User: The target is a bacterial DUF6974 domain-containing protein. Its site spans a helical face and neighbouring strands.

Target: MSKSVITSYTLMDFLSEADMLAFLSFAEESMQAHANNLRANGMTKFYISRVFNKGDKFTIGNWLEYEDQEAYVACDKIWQKFLSDSDNENKFNFISKIVPYRGIVQYDFS

Starting minibinder: GLDFDELFVRFFRAFRELDRKGASRSLRAAFFEFFDLYAQAQDPNYFYPKRDSSRRKAKAEELERRLERLKRKLERFFARDLRRALRR

Predicted complex (target, then binder):
Amino acid sequence: MSKSVITSYTLMDFLSEADMLAFLSFAEESMQAHANNLRANGMTKFYISRVFNKGDKFTIGNWLEYEDQEAYVACDKIWQKFLSDSDNENKFNFISKIVPYRGIVQYDFS
Amino acid sequence: GLDFDELFVRFFRAFRELDRKGASRSLRAAFFEFFDLYAQAQDPNYFYPKRDSSRRKAKAEELERRLERLKRKLERFFARDLRRALRR
């Protein structure tokens, strides 16, 4: 049982609902294989959520957790490789604003 | 050059051990500044569009210089802690 040590939460704003729904369709089609590769390298949680309390904004939250700092570094390289494919990168190009947060787990009440 | 990925792994591990044992406020602040700069360096596109290559280059150079200074500061802490452990 792997516990999470590092959290990554990235808010992504889209200019329109259509752009956000296109990103969600891409995620449904393609993200499972990427997630499997991340999991094999120490990713412990991966949620893509539609934010529901930001007024009339179209916002997706990406939540990831990693079991340790080695996993965080290895998974960052996997993300870089995933995004080096122009088909994948192009799906992220319609994001109007990206706000990344990184955290160190202080307490785990689970 | 420097392998900032390797340094991140080492400094993160060291921070978790020292923080559990009650690291000083100034030492914790130095670690958090390094972690913040490391995270910024992972995605320089976050701050500037791809077309603005001169601003991206200037930001990357700034981040590298700041990481170098913090690396040296943190390494002095490690060297001092190692010397204390070896003295007995």
């Amino acid at each position: 049982m792997s516990k999470s040590v590092i959290t990554s939460y990235t808010l992504m704003d889209f200019l329109s609902e259509a752009d956000m729904l296109a990103f969600l369709s891409f995620a449904e089609e393609s993200m499972q294989a990427h997630a499997n590769n991340l999991r094999a390298n120490g990713m412990t949680k991966f949620y893509i959520s539609r934010v529901f309390n930001k007024g009339d904004k179209f916002t997706i939250g990406n939540w990831l957790e990693y079991e340790d700092q080695e996993a965080y570094v290895a998974c960052d390289k996997i993300w870089q490789k995933f995004l080096s494919d122009s088909d994948n990168e192009n799906k992220f190009n319609f994001i109007s604003k990206i706000v990344p947060y990184r955290g160190i787990v202080q307490y785990d009440f689970s | 050059g420097l392998d900032f990925d390797e340094l991140f792994v080492r400094f993160f591990r060291a921070f978790r051990e020292l923080d559990r044992k009650g690291a000083s406020r100034s030492l914790r602040a130095a670690f958090f500044e390094f972690f913040d700069l490391y995270a910024q360096a992972q995605d320089p596109n976050y701050f500037y569009p791809k077309r603005d290559s001169s601003r991206r280059k200037a930001k990357a150079e700034e981040l590298e210089r700041r990481l170098e200074r913090l690396k040296r500061k943190l390494e002095r802490f490690f060297a001092r802690d190692l010397r204390r452990a070896l003295r007995r």

How do they meet?

Advisor: Every structure and binding effect here is computed, not measured. The binder's Phe8 and Phe12 sit against the target's Ile6 and Gln69, while binder Phe12, Phe15, Phe32 and Phe35 surround target Ile104. Edits are always to the binder, and each mutant is compared with the parent, the best design so far.

User: Take aspartate in place of Phe8, lysine for Arg13, and glutamine for Arg16 and Phe35. The originals touch target Tyr72, Glu70, Val5 and Ile104, respectively. What happens to the bound state?

Advisor: It is predicted to be greatly destabilised, with no reliable pose. Polar replacements for the rings probably sacrifice hydrophobic packing.

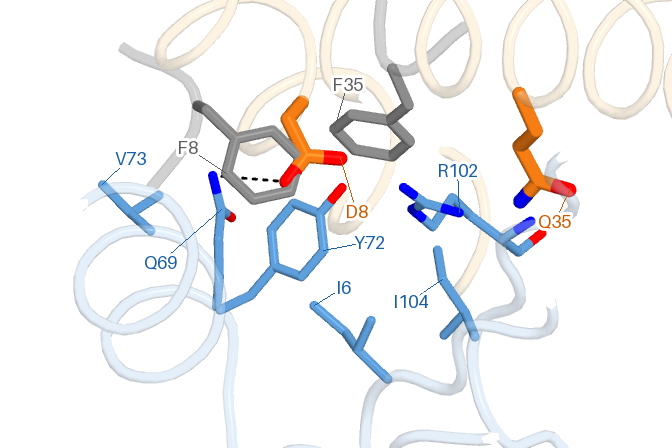
Aspartate for Phe8 and glutamine for Phe35 near target Tyr72 and Ile104, with old side chains gray, new ones orange and target residues blue. Dashes in these pictures mark polar contacts in a single prediction; only those that persist from model to model count as bonds in the text.

User: Phe8 and Val9 both touch target Gln69. How would methionine in place of Phe8 and leucine for Val9 change engagement?

Advisor: Modelled engagement weakens sharply. No convincing placement emerges, suggesting that hydrophobicity alone is insufficient here.

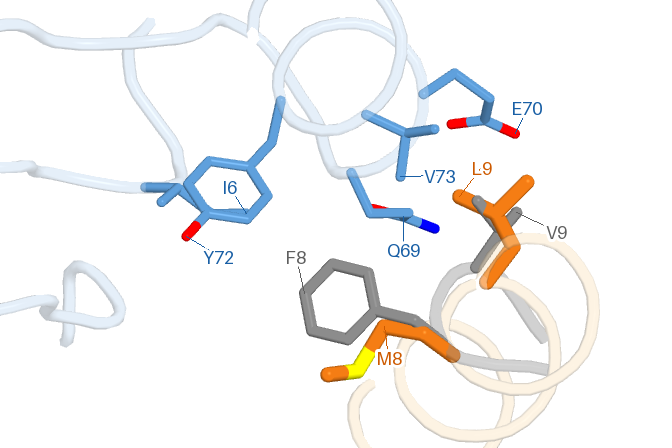
Methionine for Phe8 and leucine for Val9, overlaid on the parent's pose near target Gln69 and Val73.

User: Is isoleucine in place of Val9 an upgrade, with arginine for Pro49, alanine for Arg65 and valine for Leu70? Only Val9 has steady partners, target Gln69 and Glu70.

Advisor: Yes, a predicted upgrade, and all four edits carry forward. Ile9 additionally reaches target Val73, and Arg49 meets target Ile98. Binder Tyr38 gains target Tyr72, and binder Asp43 pairs with target Arg102, though binder Lys50 loses its salt bridge. Broader packing may help, but no edit is isolated.

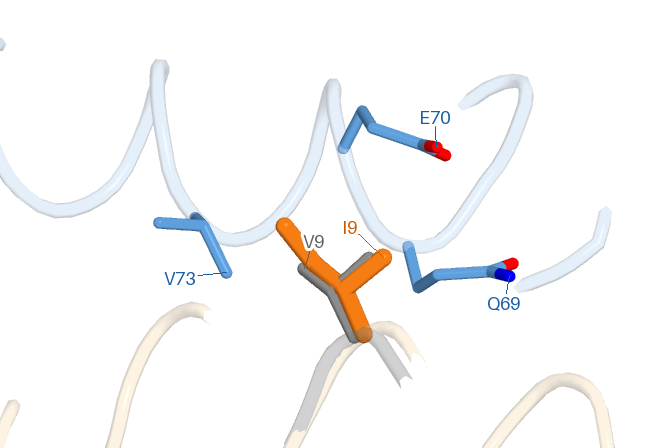
Isoleucine for Val9 beside target Gln69, Glu70 and Val73.

User: How does arginine in place of Ile9, with aspartate for Asn45, stack up? Ile9 covers that Val73 patch on the target, and Asn45 grazes target Leu83 and Ile98.

Advisor: Behind the parent, as modelled. Arg9 makes a backbone hydrogen bond with target Gln69 and Asp45 rests on target Ile98, but losing target Val73 may outweigh both.

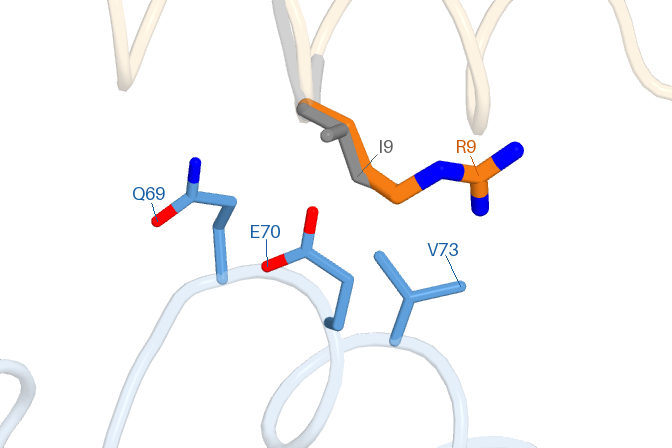
Arginine for Ile9 near target Gln69, Glu70 and Val73.

User: Consider leucine in place of Ile9, alanine for Gln42, and glutamine for Arg13 and Arg49. The arginines contact target Glu70 and Ile98, while Gln42 brushes target Asp76. How is the bound state affected?

Advisor: It is computed to be destabilised. Leu9 and Gln49 keep their partners, but Gln13 trades a salt bridge for a hydrogen bond to target Gln69. That trade, and reduced packing against target Val5 and Ile104, may be responsible.

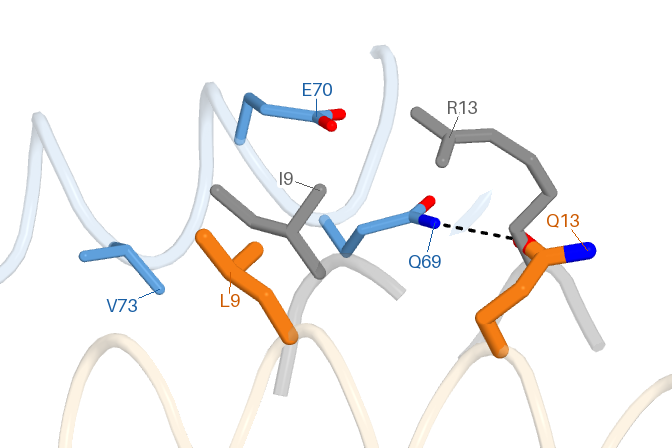
Leucine for Ile9 and glutamine for Arg13 near target Gln69 and Glu70.

User: Phe15 leans on target Ile104, and Gln42 skims target Asp76 and Gln80. How would glutamine in place of Phe15 and histidine for Gln42 alter engagement?

Advisor: Predicted engagement falls steeply, leaving the pose uncertain. Thinning the aromatic cluster is a plausible cause, though histidine may contribute.

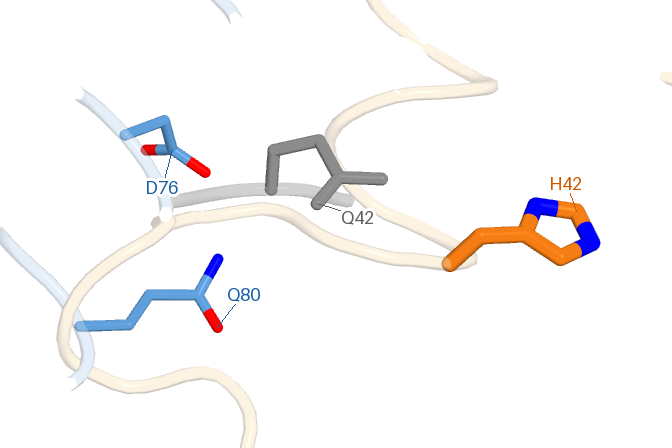
Histidine for Gln42, overlaid on the parent's pose near target Asp76 and Gln80.

User: Is isoleucine in place of Phe8 an upgrade, alongside alanine for Phe12, glycine for Asp19 and methionine for Phe32? The rings cover target Ile6 and Ile104; Asp19 hardly reaches target Gln106.

Advisor: No, a large predicted downgrade, without a dependable pose. Removing three rings probably hollows out the interface.

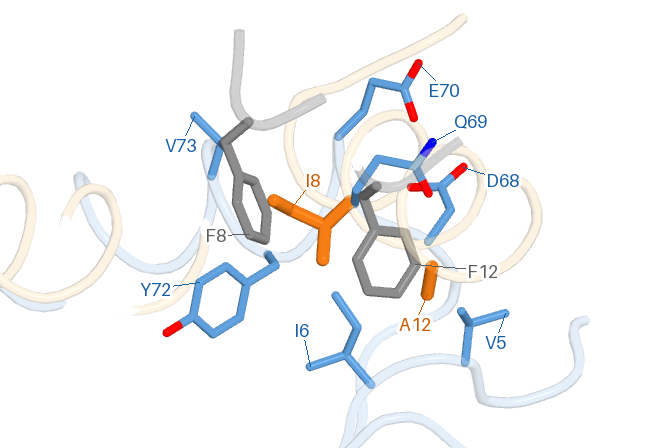
Isoleucine for Phe8 and alanine for Phe12, overlaid on the parent's pose near target Ile6 and Gln69.

User: How does serine in place of Gln42, with methionine for Tyr46, compare? Gln42 only grazes the target, and Tyr46 now lacks a steady partner.

Advisor: Ahead in predicted binding, so this becomes the parent. Met46 meets target Phe92 and Ile98, binder Phe47 gains target Pro100, and Ser42 stays peripheral. Flexible methionine may fit this hydrophobic patch better, though serine could also matter.

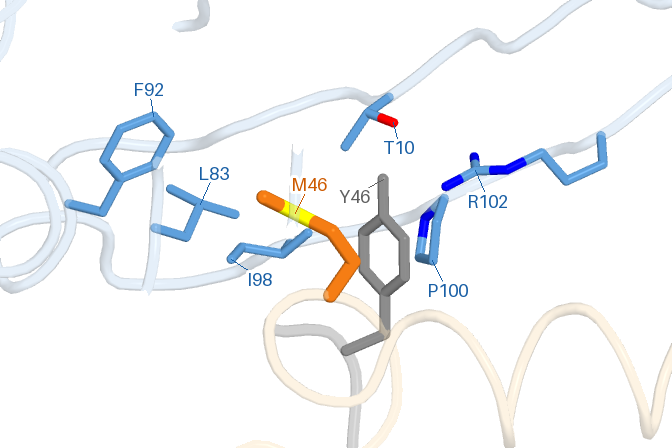
Methionine for Tyr46 near target Phe92, Ile98 and Pro100.

User: Phe8 and Tyr38 both contact target Tyr72 and Val73. What do tyrosine in place of Phe8 and methionine for Tyr38 do to the bound state?

Advisor: They strongly destabilise it in the prediction, and no clear pose remains. The added hydroxyl may be hard to bury, or Tyr38's ring may be missed.

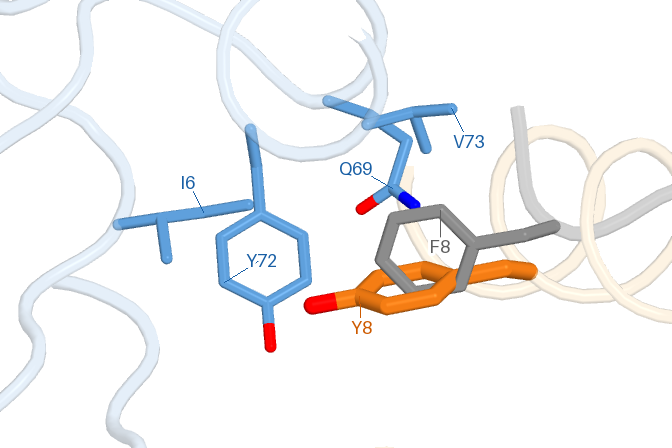
Tyrosine for Phe8 near target Ile6, Tyr72 and Val73.

User: Pro44 brushes target Gln80, and Phe47 rests on target Pro100. Would lysine in place of Pro44 and leucine for Phe47 change engagement?

Advisor: Expected engagement is about unchanged, and the parent stays. Lys44 has no steady partner, Leu47 meets target Ile98, and binder Ser42 hydrogen-bonds to target Asp76. Gains and losses may cancel.

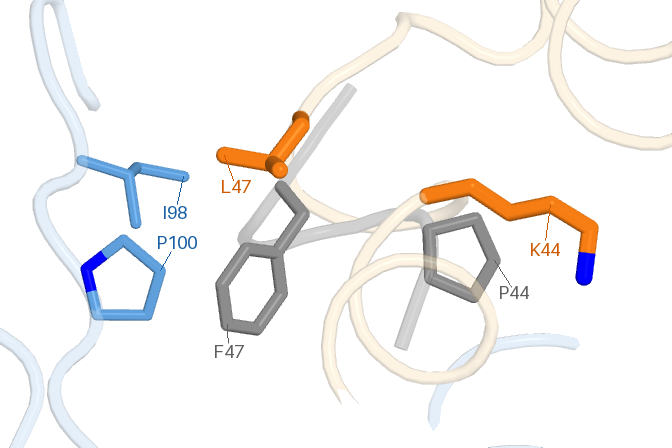
Leucine for Phe47 and lysine for Pro44, with target Ile98 and Pro100 and the parent overlaid on the new pose.

User: Is glutamate in place of Ile9, with lysine for Ala60, an upgrade? Ile9 touches target Gln69, Glu70 and Val73; Ala60 has no lasting contact.

Advisor: No, a computed downgrade. Glu9 keeps those neighbours but brings negative charge beside target Glu70, probably causing repulsion.

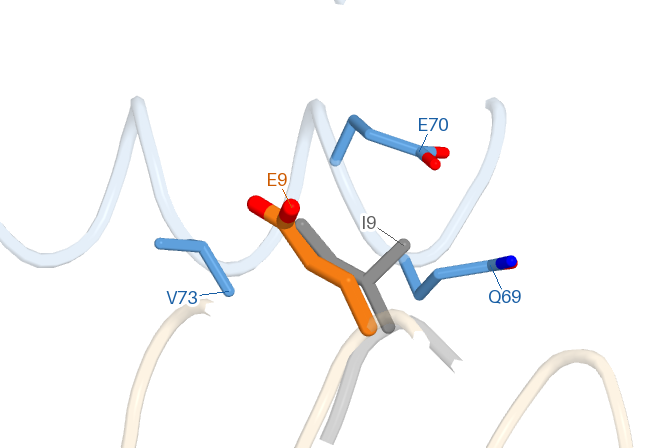
Glutamate for Ile9 beside target Gln69, Glu70 and Val73.

User: Tyr38 lies against target Tyr72 and Val73, and Asp43 pairs with target Arg102. How does glutamate in place of each stack up?

Advisor: Far behind in predicted binding. The pose shifts, Glu38 sits near negative target Asp76, and Glu43 hydrogen-bonds to target Thr10, giving up the salt bridge. Poorer charge matching is a likely cause.

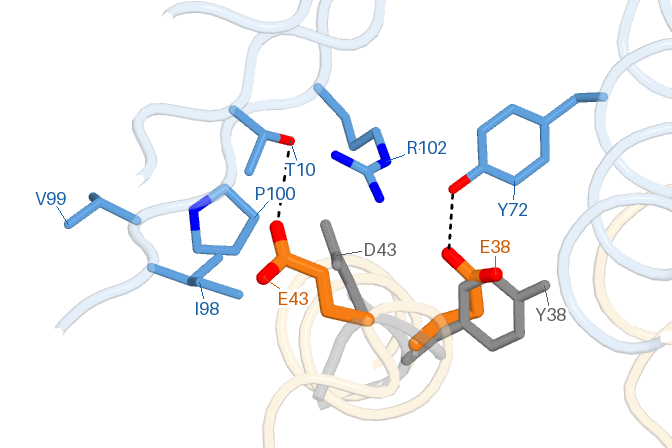
Glutamate for Tyr38 and Asp43 near target Tyr72 and Arg102, with the parent overlaid on the new pose.

User: Returning to the rings on target Tyr72 and Val73, how does the bound state respond to tyrosine in place of Phe8 and arginine for Tyr38?

Advisor: It is modelled as much less stable, with no trustworthy pose. Both Tyr8 mutants also replace Tyr38, so either position could be responsible.

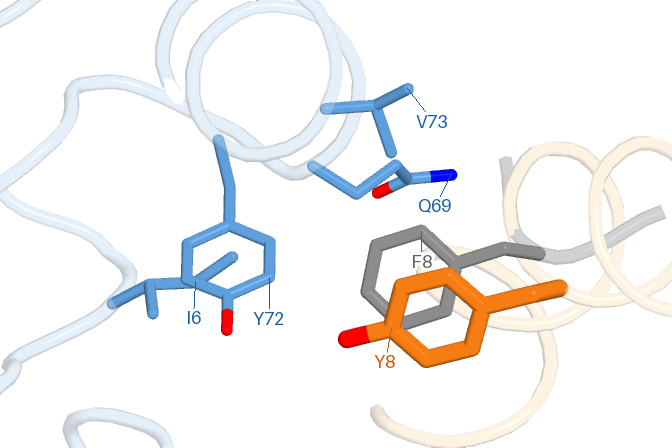
Tyrosine for Phe8 among target Ile6, Gln69 and Tyr72.

User: How would alanine in place of Leu27 and valine for Pro44 affect engagement? Leu27 has no steady partner, and Pro44 just reaches target Gln80.

Advisor: Predicted engagement strengthens, and both edits are kept. Neither new residue holds a target contact, but binder Ser42 hydrogen-bonds to target Asp76, and binder Met46 gains target Asp76 and Trp79. Removing a helical proline may let its neighbours settle, though alanine's role is unresolved.

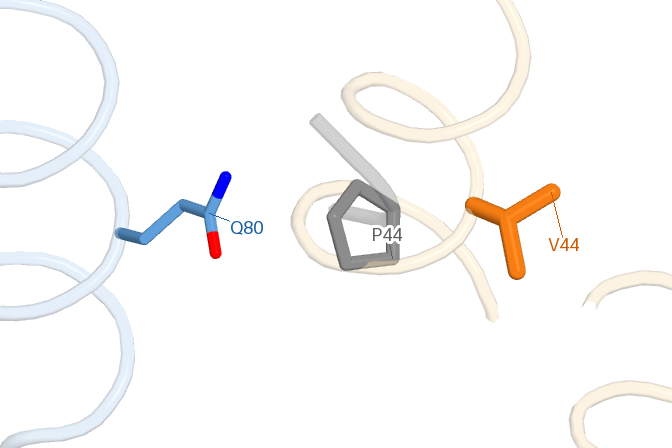
Valine for Pro44 near target Gln80.

User: Is arginine in place of Met46 an upgrade, with lysine for Arg13, Ser42 and Arg83? Met46 nestles against target Trp79 and Leu83, Arg13 pairs with target Glu70, Ser42 bonds to target Asp76, and Arg83 has no partner.

Advisor: No, an expected downgrade. Lys42 forms a salt bridge with target Asp76, but Lys13 loses the one to target Glu70. Arg46 packs less and approaches positive target Arg102, probably adding to the cost.

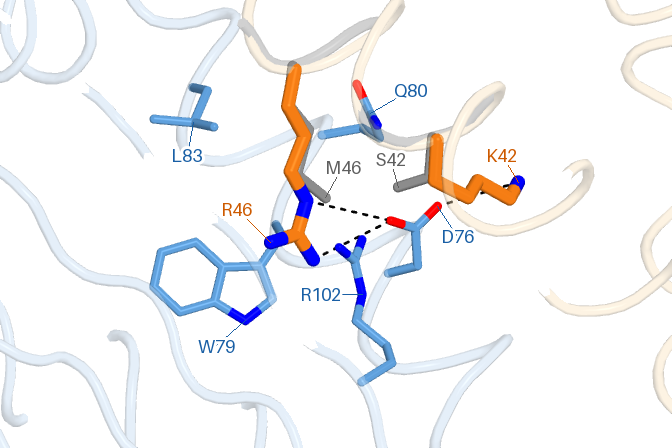
Arginine for Met46 and lysine for Ser42 near target Asp76, Trp79 and Arg102.

User: How does asparagine in place of Phe8 compare, with leucine for Phe12, histidine for Arg13 and glycine for Asp43? The rings share target Ile6, and the others pair with target Glu70 and Arg102.

Advisor: Far behind, by prediction. Asn8 merely skims the target, Leu12 misses target Val5 and Ile6, and both salt bridges disappear. His13's hydrogen bonds to target Gln69 and Glu70 apparently cannot compensate.

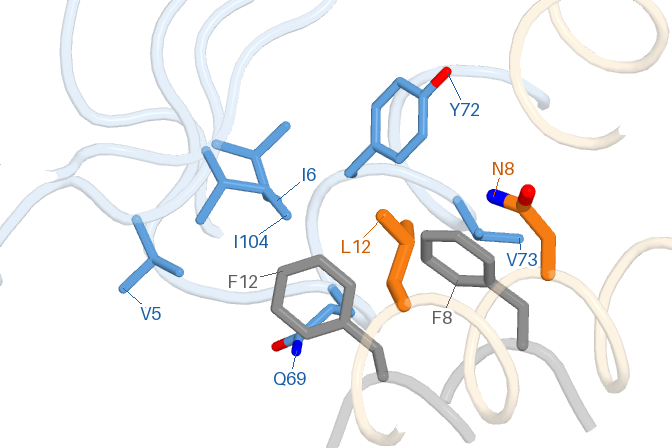
Asparagine for Phe8 and leucine for Phe12 near target Ile6, Tyr72 and Ile104.

User: Which design is best overall?

Advisor: The one carrying Ile9, Ala27, Ser42, Val44, Met46, Arg49, Ala65 and Val70. It has a confidently modelled interface and far better predicted binding than the start.

Final sequence: GLDFDELFIRFFRAFRELDRKGASRSARAAFFEFFDLYAQASDVNMFYRKRDSSRRKAKAEELEARLERVKRKLERFFARDLRRALRR

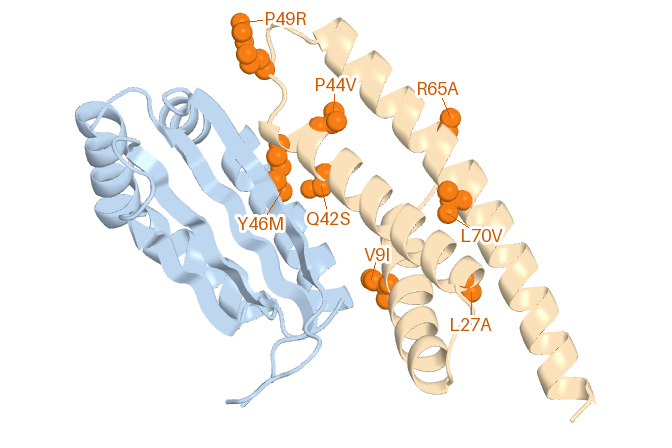
The final complex, with the target pale blue, the binder pale orange and side chains that differ from the start as orange spheres.

User: What does this target want from a binder?

Advisor: The predictions favour an aromatic core, with binder Phe8 and Tyr38 against target Tyr72 and Val73, and binder Phe12, Phe15, Phe32 and Phe35 around target Ile104. Hydrophobic binder side chains extend it: Ile9 on target Val73, Met46 on target Trp79 and Leu83, and phenylalanine or leucine at position 47 near target Ile98. Among polar binder residues, they favour Arg13 facing target Glu70, Ser42 facing target Asp76 and Asp43 facing target Arg102.

They disfavour replacing the core rings, breaking those salt bridges, or placing charge at binder positions 9, 38 and 46. Because every mutant combines edits, these individual preferences remain inferences.